# A nanobody against adenosylmethionine decarboxylase

The surface covered by this nanobody comprised a helix and a strand near the target's C-terminus, the loop joining them, and loops near the N-terminus. The target was adenosylmethionine decarboxylase from Candidatus Saccharibacteria.

Target sequence: MQDNQNKLSIVDQDSTLRIYNLDLRHKVRGLWDENIPLINHTVIEARGLPDEFLNSSKLLKDACDAFCRDTGLSVVERRIHQFEPIGKTVFYVLEESHLSMHTWPESGYLHMDLVTCTKKEKEPLDVAAIFNRHFQPSHIRYIKLKY

Starting nanobody: QVQLVESGGGLVQPGGSLRLSCAASGSNSKEWLRGWYRQAPGKQRELVAHITTNDNKYYADSVKGRFTISRDNAKNTVYLQMNSLKPEDTAVYYCNELTLDGTSTYTDGYIYYTSWGQGTQVTVSS

All structures and binding changes were computational predictions, and none was confirmed by measurement. Numbering ran sequentially along each chain, without an antibody scheme. Every mutation was in the nanobody, and each mutant was compared with the parent sequence, the best design up to that point.

## CDR3 and the target's strand

The first mutant had asparagine in place of Thr114 in CDR3. The threonine had no assignable contacts, because the starting nanobody could not be placed reliably on the target. The prediction was that asparagine strengthened binding, and this mutant became the parent sequence. Asn114 hydrogen-bonded to target Asn132 and the backbone of Pro137, and lay against Ser138, pairing backbone to backbone. Its amide, able both to donate and to accept hydrogen bonds, probably suited this polar junction of helix and strand.

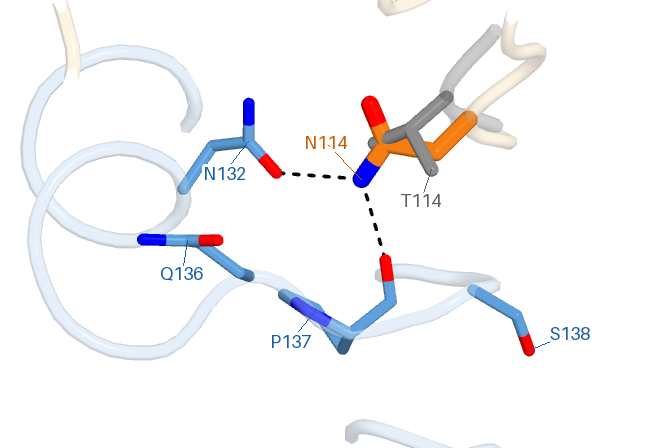
Asparagine (orange) in place of Thr114 (gray), with target Asn132, Pro137 and Ser138 (blue). Here and below, any dashes link polar atoms that lie close in one sampled model; the discussion ignores those that don't recur across predictions.

Next came lysine in place of Tyr58 in CDR2, with leucine in place of Tyr110 and phenylalanine in place of Tyr112 in CDR3. Tyr58 had touched target Arg133. Tyr110 had rested against target Pro124 and Tyr142, pairing with the latter's backbone, while Tyr112 had contacted target Leu125 and Ala128 and hydrogen-bonded to the backbones of Leu125 and Ile140. The three together: a far worse predicted binder. No reliable complex emerged, and the loss could not be assigned to one mutation.

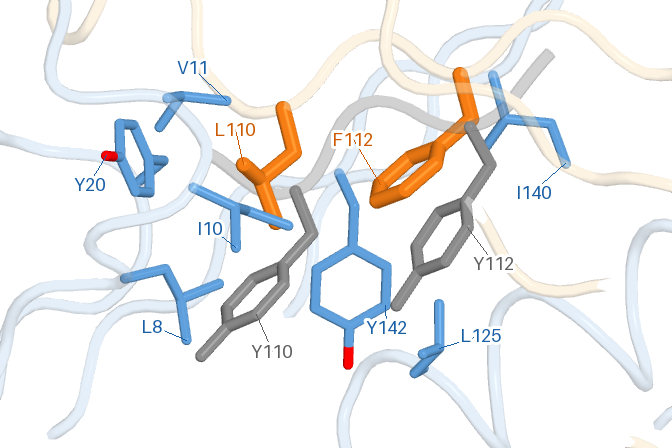
Phenylalanine in place of Tyr112 and leucine in place of Tyr110, with target Leu125, Ile140 and Tyr142.

Another mutant combined isoleucine in place of Leu98 with arginine in place of Tyr110. Leu98, also in CDR3, had nestled against target Ala128, Asn132 and Ile140, and Tyr110 against Pro124 and Tyr142. The computed effect on binding was strongly unfavorable. Without a dependable pose, neither the altered branching nor the added charge could be singled out.

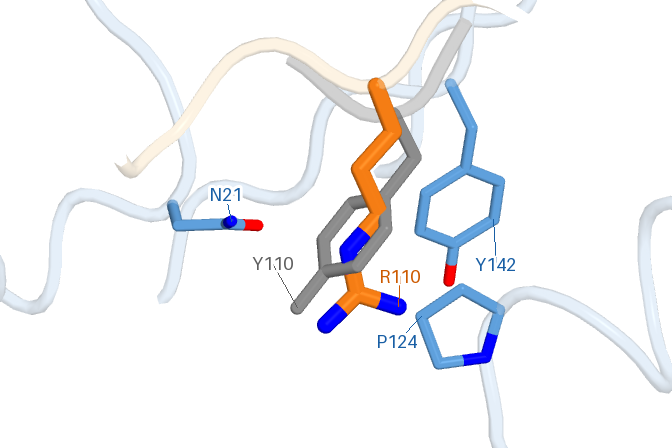
Arginine in place of Tyr110, with the mutant laid onto the parent's pose beside target Pro124 and Tyr142.

Tryptophan in place of Glu31, a CDR1 residue touching target Leu125, was then paired with serine in place of Tyr110. Following these mutations, predicted binding was greatly reduced, again without a credible pose. All three rejected mutants had lost Tyr110, which suggested that its ring mattered against target Pro124 and Tyr142, although it was never changed alone.

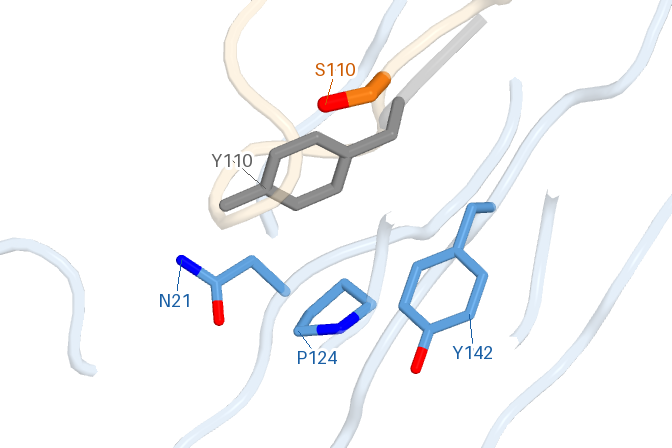
Serine in place of Tyr110, with target Pro124 and Tyr142.

Histidine in place of Ile111 altered a CDR3 residue that had leaned on target Arg141. The expectation from modelling was stronger binding, and the mutation was kept. His111 retained that contact and also touched and hydrogen-bonded to target His139, while nanobody Tyr112 gained contact with target Ile140. A polar ring seemed to match these two polar target side chains better than a hydrocarbon did.

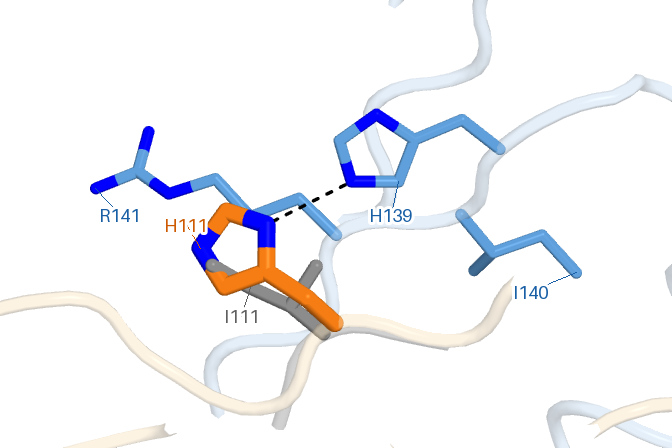
Histidine in place of Ile111, with target His139, Ile140 and Arg141.

## The target's helix and N-terminal loops

Aspartate in place of Tyr58 put a negative charge where the ring had lain against target Arg133. The predicted result: a worse binder, so tyrosine stayed. Asp58 did form a salt bridge with Arg133, but this perhaps failed to repay the lost aromatic packing and the cost of stripping water from the charges.

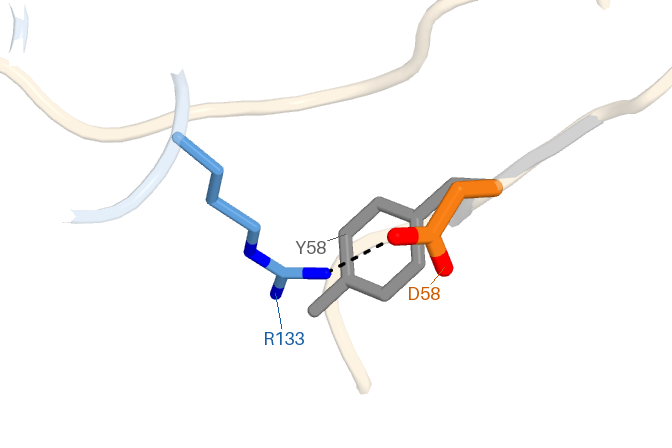
Aspartate in place of Tyr58 beside target Arg133, with the parent laid onto the mutant's pose.

Isoleucine in place of Thr107 enlarged a CDR3 residue that had only grazed target Ile10. Its modelled effect on binding was unfavorable, and it was dropped. Ile107 gained packing against target Leu17, so the contacts did not explain the loss.

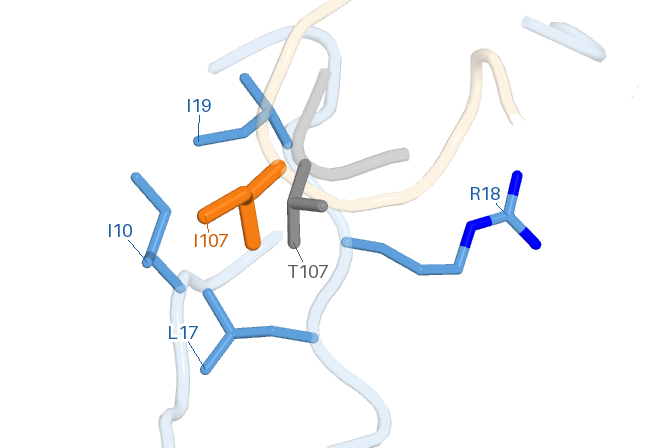
Isoleucine in place of Thr107, with target Ile10 and Leu17.

Valine in place of Leu33 shortened a CDR1 side chain that had met target Ala129. After this mutation, computed binding was enhanced, and valine entered the parent sequence. Val33 touched both Leu125 and Ala129 of the target, one helical turn apart. The more compact side chain may have let CDR1 settle closer to this nonpolar patch.

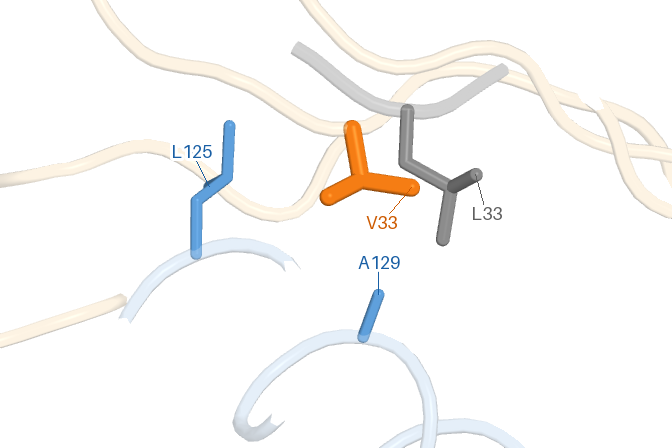
Valine in place of Leu33, with target Leu125 and Ala129.

## Side chains along the strand and helix

The next mutant carried isoleucine in place of Glu31 and leucine in place of His111. Glu31 had contacted target Leu125, and His111 had engaged target His139 and Arg141. The calculation suggested that the pair weakened binding, and it was set aside. Ile31 still touched Leu125, whereas Leu111 kept only the contact with Arg141.

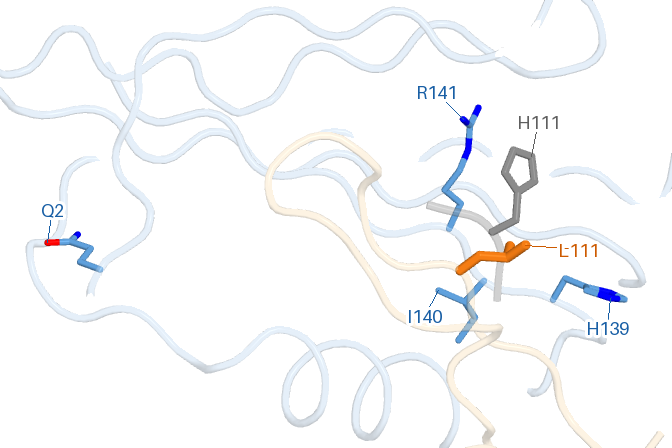
Leucine in place of His111 in the double mutant, with target His139 and Arg141.

Leucine in place of His111, the partner of target His139, was also tried alone. Leucine by itself: a worse predicted binder, so histidine remained. Both the packing and the hydrogen bond with His139 disappeared again. Like the original isoleucine, leucine could offer no side-chain hydrogen bond, which supported a preference for polarity here.

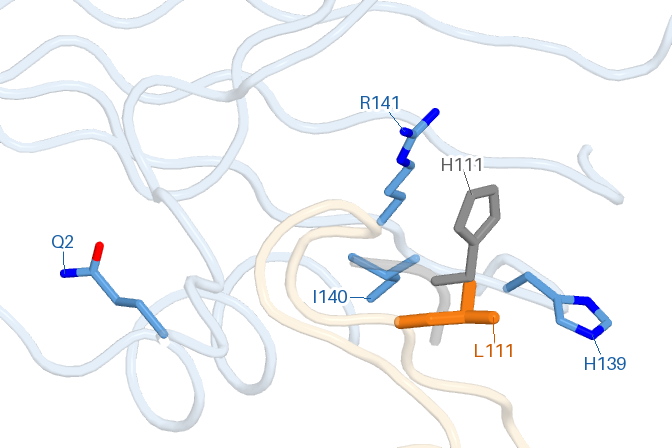
Leucine alone in place of His111, with target His139 and Arg141.

Tyrosine in place of His50 changed a CDR2 residue that had touched target Ala129 and hydrogen-bonded to Arg133. The predicted effect was unfavorable, and the parent sequence stood. Tyr50 preserved the packing but lost the hydrogen bond, possibly because its hydroxyl lay farther out than the histidine's accepting nitrogen.

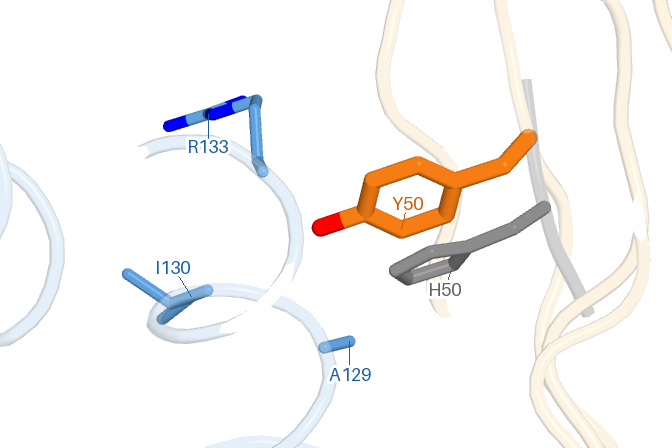
Tyrosine in place of His50, with target Ala129 and Arg133.

Isoleucine in place of Asn114 altered the residue hydrogen-bonded to target Asn132, Pro137 and Ser138. Following this mutation, modelled binding was sharply reduced, and asparagine was retained. Ile114 packed along target Pro137 through Ile140 and kept the backbone pairing with Ser138, but lost the other two hydrogen bonds. Elsewhere, nanobody Asn96 gained a hydrogen bond to target Asn132, and nanobody Leu98 lost contact with target Ile140. Broader packing apparently could not replace a well-placed amide.

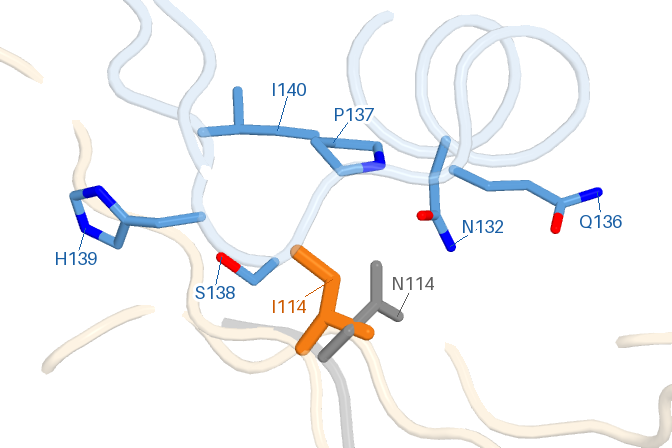
Isoleucine in place of Asn114, with target Asn132 and Pro137 through Ile140.

## CDR1 and CDR3 across the site

Asparagine in place of Trp32 came together with phenylalanine in place of Tyr112. Trp32 in CDR1 had merely brushed target Leu125, while Tyr112 had packed against Leu125, Ala128 and Ile140. The forecast was stronger binding, and both mutations were carried forward. Asn32 stayed peripheral. Phe112 kept the tyrosine's packing and its backbone pairing with Ile140, and also reached target Pro124. Framework Tyr37 gained hydrogen bonds to target Asn132, while nanobody Asn56 lost one to target Asp126. A ring without a hydroxyl plausibly suited the nonpolar patch, but removing the bulky tryptophan could also have helped.

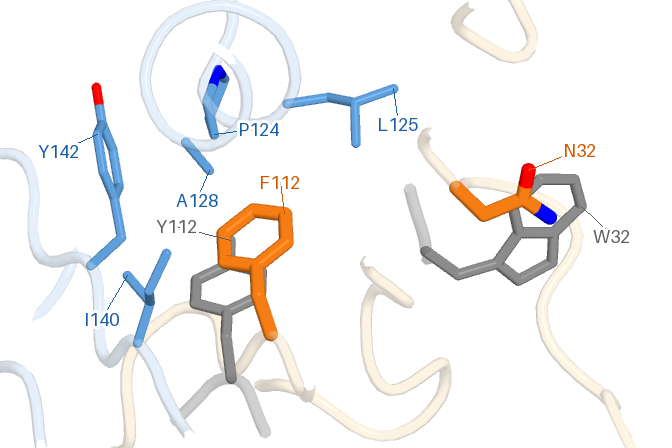
Phenylalanine in place of Tyr112 and asparagine in place of Trp32, with target Pro124, Leu125, Ala128 and Ile140.

A triple mutant had isoleucine in place of Glu31, alanine in place of Thr99 and threonine in place of Tyr106. Glu31 by then only skimmed target Leu125. In CDR3, Thr99 had no steady partner and Tyr106 scarcely reached target Tyr20. The combination: a better predicted binder, and the new parent sequence. Ile31 packed against Leu125, Ala99 made no lasting contact, and Thr106 hydrogen-bonded to the backbone of target Ile10. Either interaction might have contributed, but none of the three mutations was tested alone.

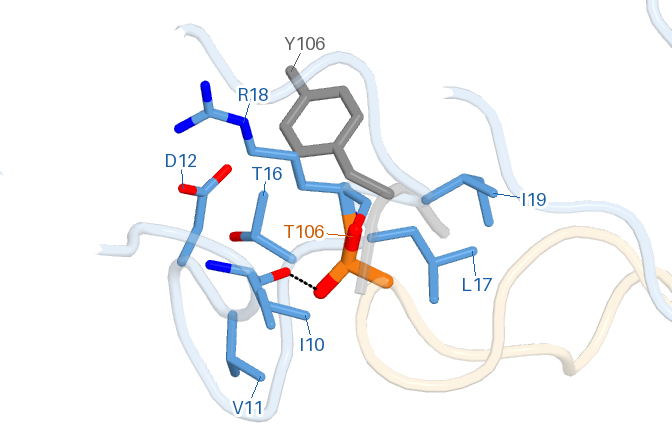
Threonine in place of Tyr106, with target Ile10, Val11 and Leu17.

Leucine in place of Phe112 removed the ring lying against target Leu125, Ala128 and Ile140. The computed effect was unfavorable, so phenylalanine stayed. Leu112 held its packing and backbone pairing with Ile140 but lost both helix contacts. Nanobody Tyr110 traded target Pro124 for Arg18, and nanobody Tyr113 gained a hydrogen bond to target His139. Leucine was probably too small to span helix and strand as both aromatic residues had.

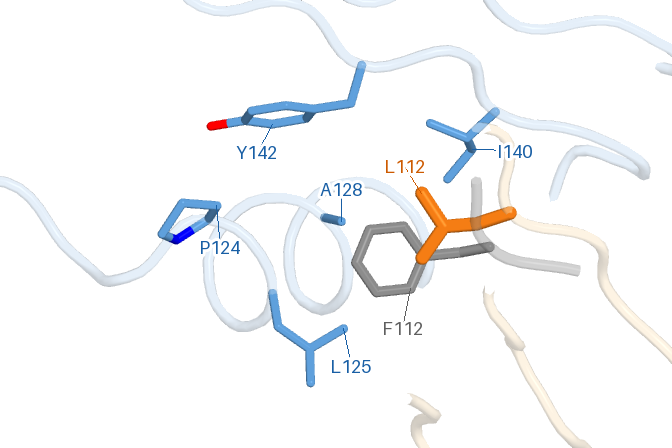
Leucine in place of Phe112, with target Leu125, Ala128 and Ile140.

## The whole interface

The best design carried the new residues Ile31, Asn32, Val33, Ala99, Thr106, His111, Phe112 and Asn114. It was predicted to bind far better than the starting nanobody, with a confidently modelled interface.

Final nanobody: QVQLVESGGGLVQPGGSLRLSCAASGSNSKINVRGWYRQAPGKQRELVAHITTNDNKYYADSVKGRFTISRDNAKNTVYLQMNSLKPEDTAVYYCNELALDGTSTTTDGYHFYNSWGQGTQVTVSS

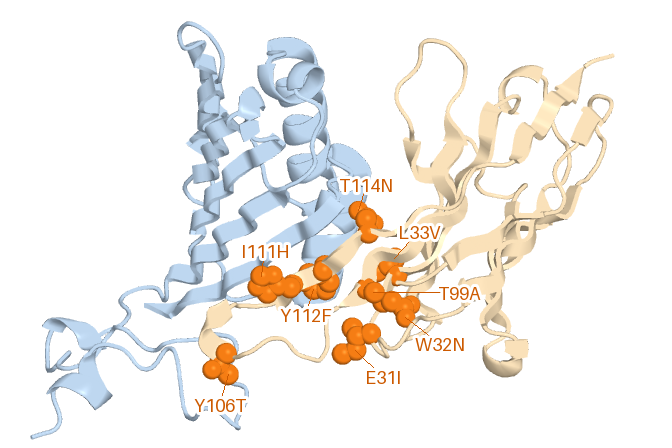
The final complex, with the target pale blue, the nanobody pale orange and the side chains that differed from the start as orange spheres.

The predictions favored a CDR3 that paired with the target's strand, joining the backbones of nanobody positions 110, 112 and 114 to target Tyr142, Ile140 and Ser138. Along it they preferred an amide at 114, a hydrogen-bonding histidine at 111, an aromatic ring at 112 and, less certainly, tyrosine at 110. Against the target's helix, they favored a compact nonpolar residue at nanobody position 33 for Leu125 and Ala129, with histidine at 50 and tyrosine at 58 for Arg133.

The changes to avoid, according to these predictions, were hydrocarbon side chains at 107, 111 or 114, leucine at 112, tyrosine at 50 and aspartate at 58. Neither extra packing nor a new salt bridge guaranteed better predicted binding when it displaced an existing interaction.